User: The target is a PTS EIIA type-2 domain-containing protein from Veillonella: MKITDLLKPQSILLNASPTNKADAIYTLGDLMDKGGNLSDKAEYLEAVFAREESGSTGLGDGIATPHAKSAGVKEAGLAAMVVPNGVDFEALDGQPSRLFFMIAAPEGAAIM

The starting nanobody, numbered sequentially along its chain, is: EVQLVESGGGLVQAGGSLRLSCVASGIGASDPLYAWYRQPPGNERDWVATILFGLPIYADSVKGRFTVSRDNAKNTLYLQMNSLEPEDTATYYCWDPMDGIWGQGTLVTVSS

This is the structural model for those sequences.
Amino acid sequence: MKITDLLKPQSILLNASPTNKADAIYTLGDLMDKGGNLSDKAEYLEAVFAREESGSTGLGDGIATPHAKSAGVKEAGLAAMVVPNGVDFEALDGQPSRLFFMIAAPEGAAIM
Amino acid sequence: EVQLVESGGGLVQAGGSLRLSCVASGIGASDPLYAWYRQPPGNERDWVATILFGLPIYADSVKGRFTVSRDNAKNTLYLQMNSLEPEDTATYYCWDPMDGIWGQGTLVTVSS
């Protein structure tokens, strides 16, 4: 399974301008939903926010990977977003984040 | 839970190479997102590389020198480290951020 097989054109936004961390996650959530991967977008995003509270998914060097396993995900999916001006995602290196990959996975995916 | 076991660390001279392995087992062994972090002596843990659905992503400090890859049949994550520098001295950890599970680490020492 390769990233190019999972990343649908409708789940890509190359020139985004979210104003804060929450706005970035909501924008990515909309992109994920356009890919058809979610059965319950609100439930999935609640899980993403909960995961983010336990530690930022801002990797550093301008890259962030918000993610969650959730019952609101029917099929594993990927969304991508470029924020040319950067947005504060609370990355450990203190840099703004500019390249985002959001990952959605069903709960108990290993059970399948 | 996923269990992660790193290996392949050791003492190497500057300019040398090492390959680290991280074997994943249990529920979550097939998760699409794994990472390498490192902790230099007396310092905080730093991000090194991530593999996301087969896409490698690198910190700027290691680009061109390190290669992350994964053998899905063996659930094994690899970090090929070339052109090693004394600044690469650290304990290297494998991390499954989707389950919040760290390996126990493997020590790499690069002498000048």

Advisor: Every structure and effect here is a computational prediction, with no experiment to confirm it.

User: If M98Y were made in the binder's CDR3, would binding suffer?

Advisor: The starting design has no reliable placement on the target, so M98 has no assignable partners. Yes, predicted binding suffers. The variant also lacks a reliable pose, so contacts cannot explain why. The start remains the current lead.

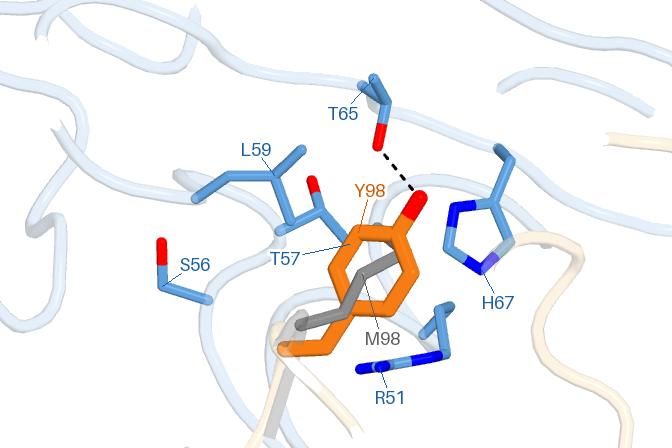
M98Y near target R51, L59 and H67, with the old binder overlaid on the new pose, the old side chain gray, the new one orange and target residues blue. Each close-up shows one of several predicted models, with close polar atoms joined by dashes; the text follows the consensus of the predictions, so the two can differ.

User: What verdict would you give L52Y in CDR2?

Advisor: Unfavourable; predicted binding goes down. Neither leucine nor the larger aromatic residue can be placed with confidence.

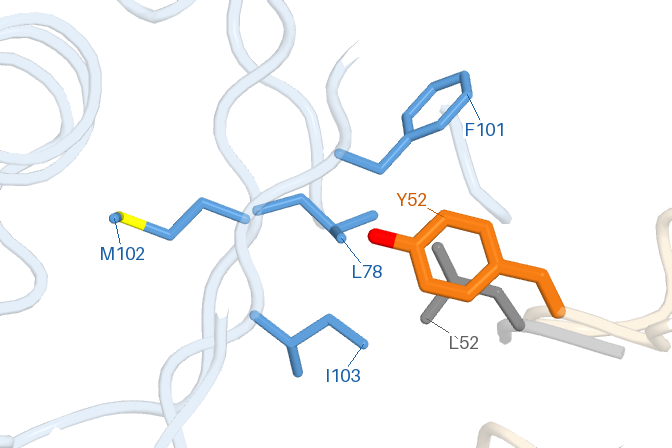
L52Y beside target L78, F101 and I103.

User: True or false: D31H+F53I, in CDR1 and CDR2, would favour binding.

Advisor: False; it is predicted to disfavour binding. An acid and a phenyl ring are removed together, and the pose stays uncertain, so neither substitution can be blamed alone.

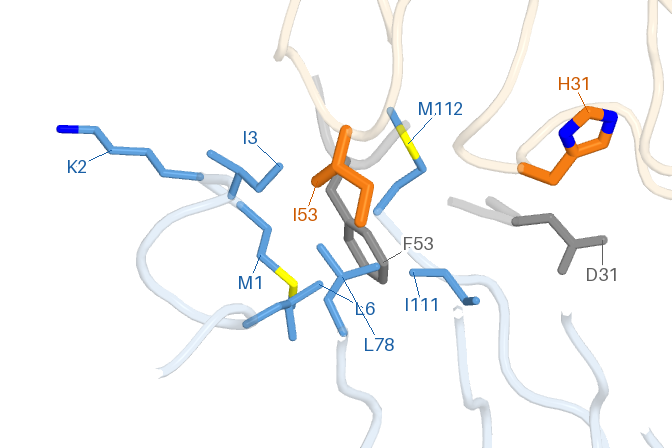
D31H+F53I with target I3, L6, I111 and M112.

User: What's the likely effect of L52K?

Advisor: A loss in binding is predicted. Like tyrosine, charged lysine fares worse than leucine, with no dependable contacts to show why.

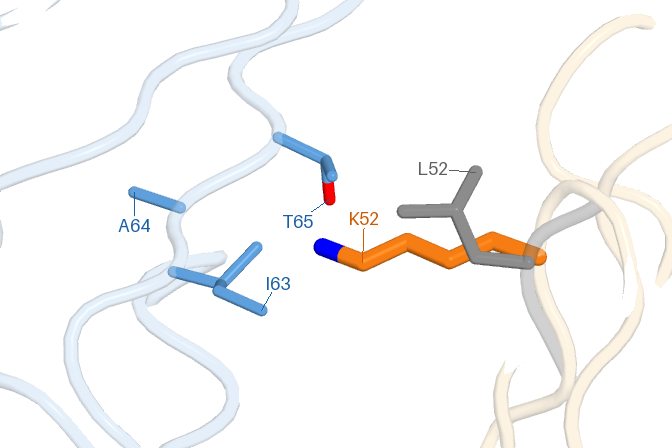
L52K near target I63, A64 and T65, with the old binder overlaid on the new pose.

User: If P97G were made in CDR3, would binding suffer?

Advisor: No, it is predicted to hold steady. Trading rigid proline for flexible glycine leaves the placement unresolved, and the substitution is not kept.

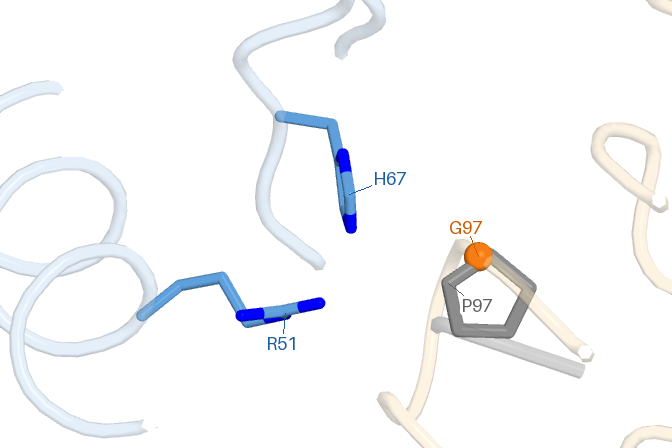
P97G beside target R51 and H67.

User: What verdict would you give D99L, also in CDR3?

Advisor: Unfavourable; computed binding falls when this acid becomes hydrophobic. The pose is too uncertain to supply a reason.

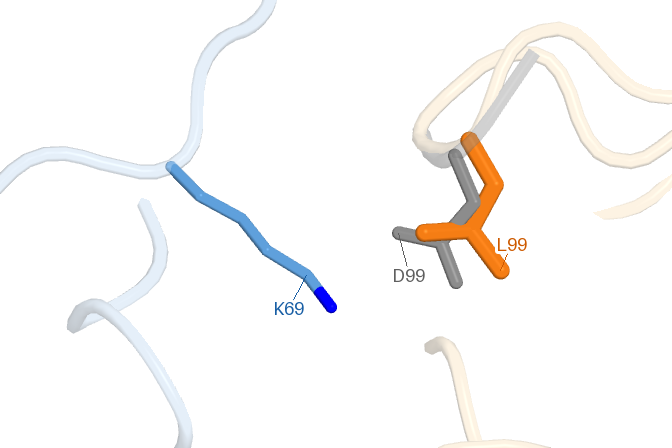
D99L near target K69.

User: True or false: I27L+L55W, in CDR1 and CDR2, would favour binding.

Advisor: False; predicted binding is about the same. An isomer swap paired with a much larger side chain yields no settled pose, and neither is kept.

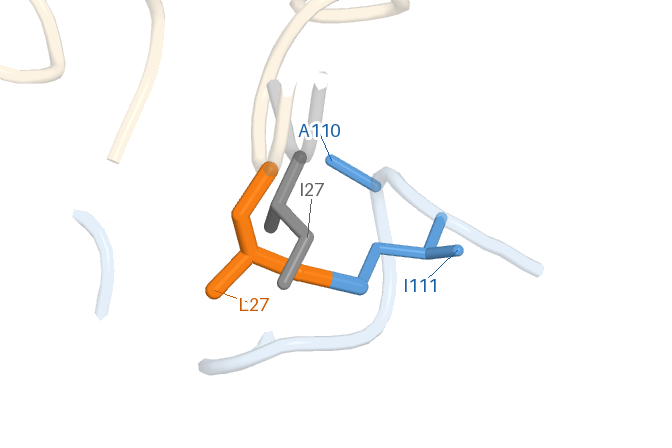
I27L near target A110 and I111.

User: What's the likely effect of D31A+F53E?

Advisor: Likely a drop in predicted binding. One acid disappears and another replaces an aromatic ring, but their effects cannot be separated or traced to contacts.

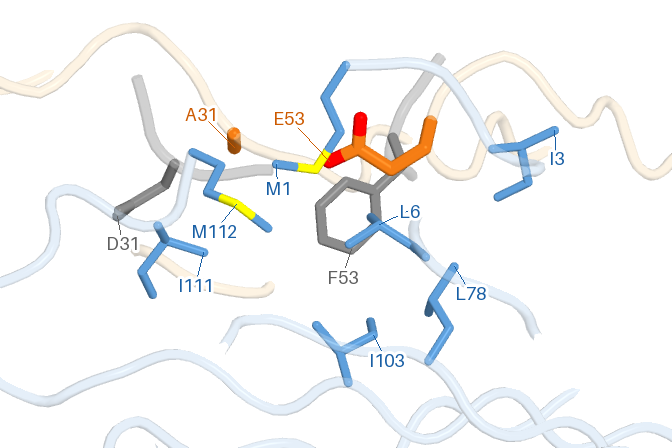
D31A+F53E with target I3, L6, L78 and I103.

User: Would binding suffer with F53L+P97I?

Advisor: No, it is expected to stay level. Both positions remain nonpolar and the placement remains doubtful. The start is still the current lead.

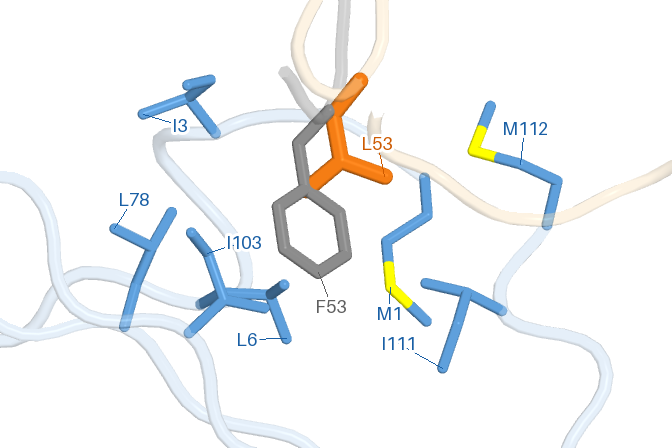
F53L among target L6, L78, I103 and M112.

User: What verdict would you give G54D, at a CDR2 glycine with no assignable partners?

Advisor: Strongly favourable; predicted binding rises sharply. The binder now has a confident pose, in which D54 rests against target K2 and hydrogen-bonds to the backbone of target I3. Aspartate offers a hydrogen-bonding side chain and restricts the loop more than glycine, which may anchor CDR2 at the target's N-terminal end. This variant becomes the current lead.

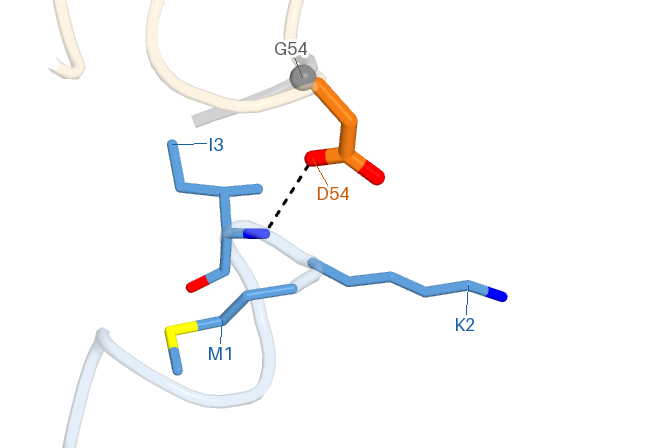
G54D beside target M1, K2 and I3.

User: True or false: M98Y would favour binding in this background.

Advisor: M98 now lies against target H67 and K69. False; predicted binding drops steeply, and the confident pose is lost. Tyrosine may fit this spot poorly, consistent with its earlier result. M98 stays.

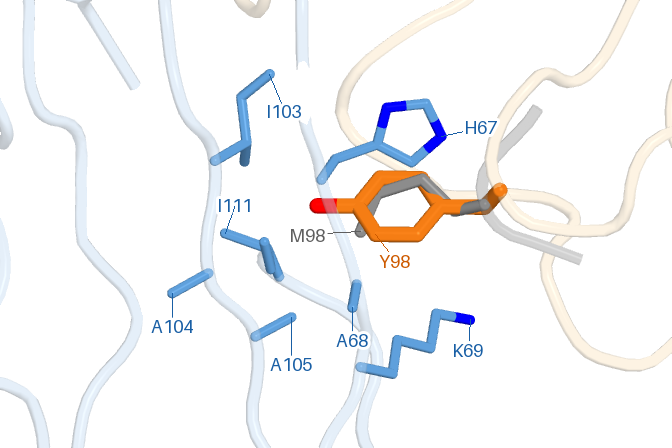
M98Y near target H67, K69, I103 and A105.

User: What's the likely effect of M98F, replacing the same contacts?

Advisor: No real change is expected. F98 touches target H67, A68, K69 and I103, and binder T50 gains contact with target L59, but binder D99 loses its salt bridge to target K69. These shifts may cancel. Since a ring is tolerated, tyrosine's problem is plausibly its hydroxyl. The current lead is unchanged.

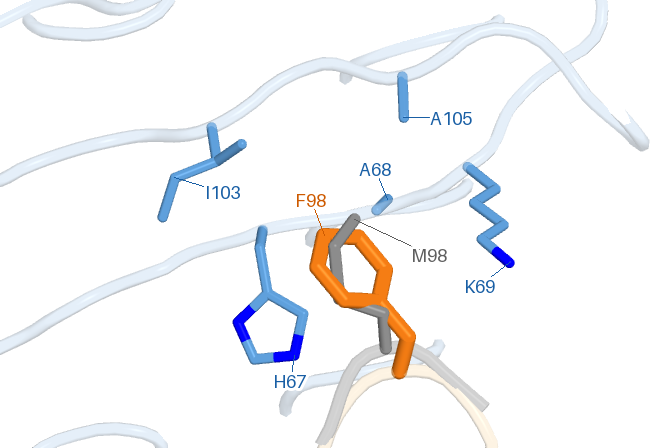
M98F against target H67, A68, K69 and I103.

User: If D31S were made, would binding suffer?

Advisor: D31 forms a salt bridge with target K69. No, predicted binding holds steady, although serine finds no lasting partner. The bridge seems dispensable, perhaps because binder D99 also pairs with that lysine. D31 is retained.

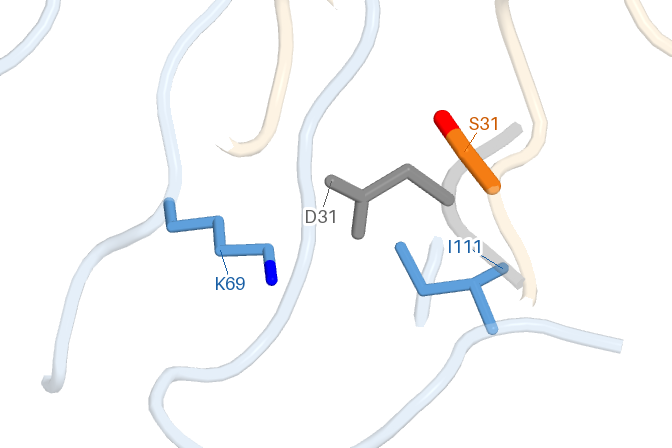
D31S near target K69 and I111.

User: What verdict would you give L55I?

Advisor: L55, in CDR2, touches target I3 and F101. Neutral; modelled binding is flat. Isoleucine keeps only the I3 contact. Binder L52 loses target I3 and binder D54 stops packing against target K2, while binder L33 gains target I103. The different branching seems to redistribute packing without benefit, so L55 stays.

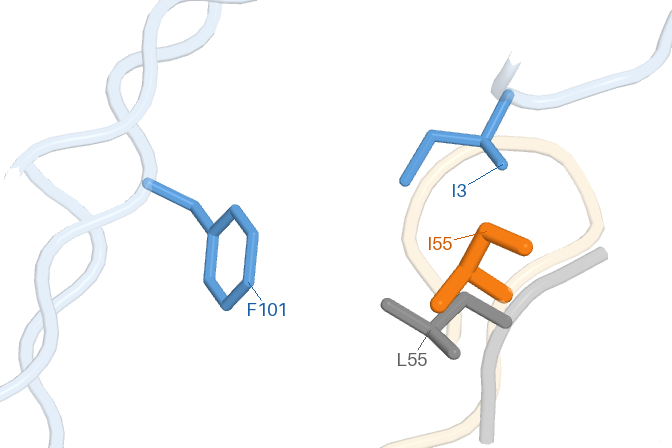
L55I beside target I3 and F101.

User: True or false: G100Q in CDR3 would favour binding.

Advisor: G100 has no consistent target contact. True, and the predicted gain is large. Glutamine lies along target R51 and hydrogen-bonds to target S54, both in a helix, while binder L33 gains contact with target I103. A long side chain ending in an amide probably reaches a polar patch that glycine cannot. G54D+G100Q is now the current lead.

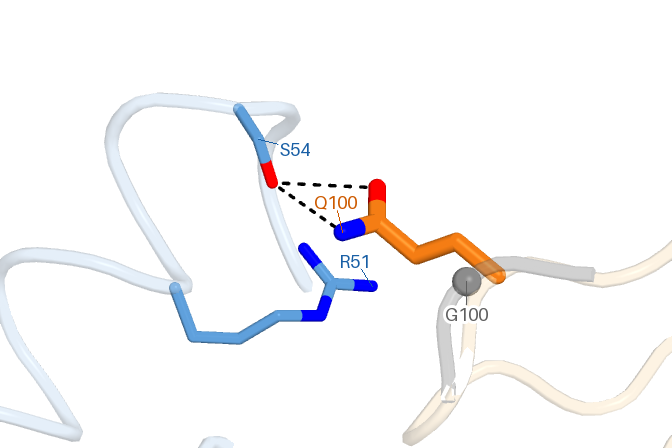
G100Q beside target R51 and S54.

User: What's the likely effect of L33E in CDR1?

Advisor: L33 sits against target H67 and I103. Predicted binding changes little. Glutamate instead hydrogen-bonds to target T65 and H67, while binder P32 and F53 gain target I111 and binder L52 gains target T65. The new contacts may just offset the lost packing and the cost of partly burying a charge. The substitution is not carried forward.

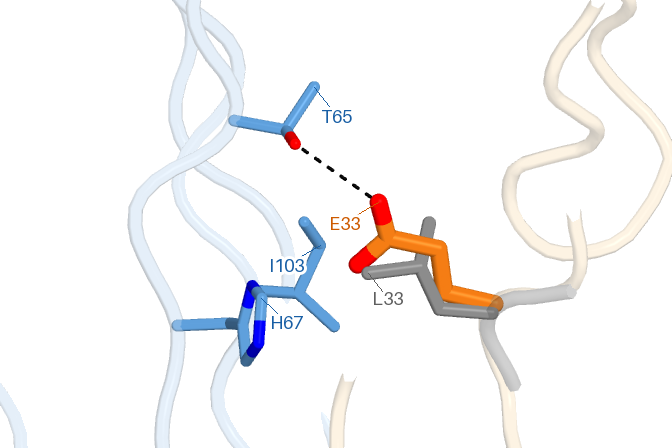
L33E with target T65, H67 and I103.

User: If L52V+I57L were made in CDR2, would binding suffer?

Advisor: L52 touches target I3, L78, F101 and I103, and I57 touches target I63 and F101. No, predicted binding actually improves. V52 keeps only target I103, and L57 only target F101. Binder D54 gains packing against target I3, while binder P97 loses its packing against target H67.

The thinner contacts do not readily explain the gain, though the loop may sit more comfortably on the hydrophobic strands. Neither substitution can be credited alone, and both join the current lead.

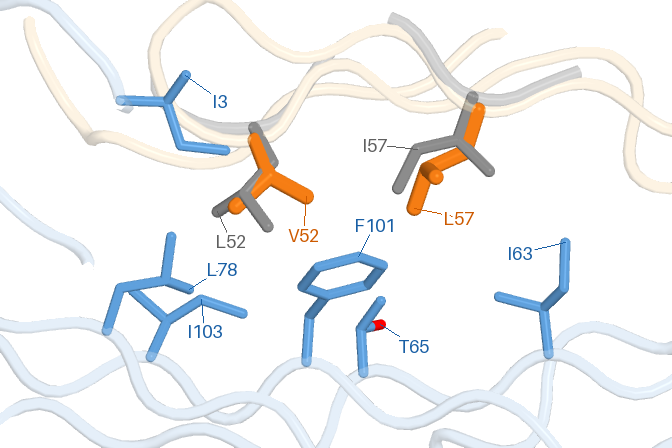
L52V+I57L with target I3, I63, L78, F101 and I103.

User: Which design is best overall?

Advisor: L52V+G54D+I57L+G100Q has a confident interface and is predicted to bind far better than the start: EVQLVESGGGLVQAGGSLRLSCVASGIGASDPLYAWYRQPPGNERDWVATIVFDLPLYADSVKGRFTVSRDNAKNTLYLQMNSLEPEDTATYYCWDPMDQIWGQGTLVTVSS

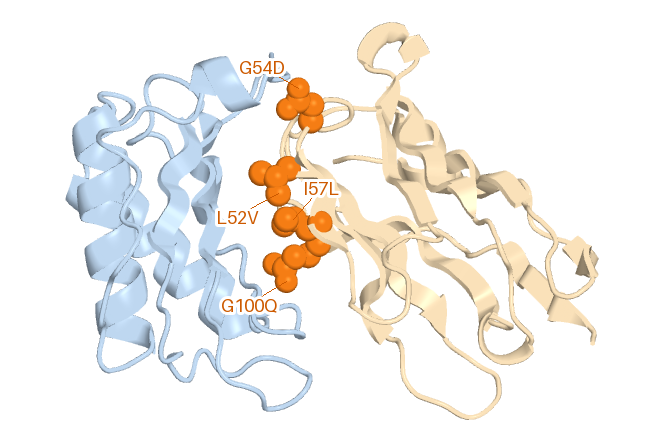
The final complex, with the target pale blue, the binder pale orange and the side chains that differ from the start as orange spheres.

User: What does this target want from a binder?

Advisor: The predictions favour polar anchors around a hydrophobic centre. Both large gains replace a binder glycine: aspartate at 54 reaches the backbone of target I3, and glutamine at 100 reaches target R51 and S54.

Between them, the modelled interface is mostly nonpolar. Binder P32, L33, V52 and F53 gather around target I103, with F53 also reaching target L6, A76 and M112. Binder L55 and L57 cover target F101, and framework W47 meets target L59 and I63. In CDR3, P97 makes backbone hydrogen bonds with target R51 and H67, while position 98 suits methionine or phenylalanine against target H67 to K69. Binder D31 and D99 pair with target K69, although serine serves about as well at 31. Position 33 likewise tolerates glutamate.

The clearest thing to avoid is tyrosine at binder position 98. The predictions also disfavour L52Y, L52K, D99L, D31H+F53I and D31A+F53E, though that evidence comes from designs without a reliable pose. Extra contacts alone do not ensure better predicted binding: F98 touches more of the target for no gain, while V52 and L57 together touch less and do better.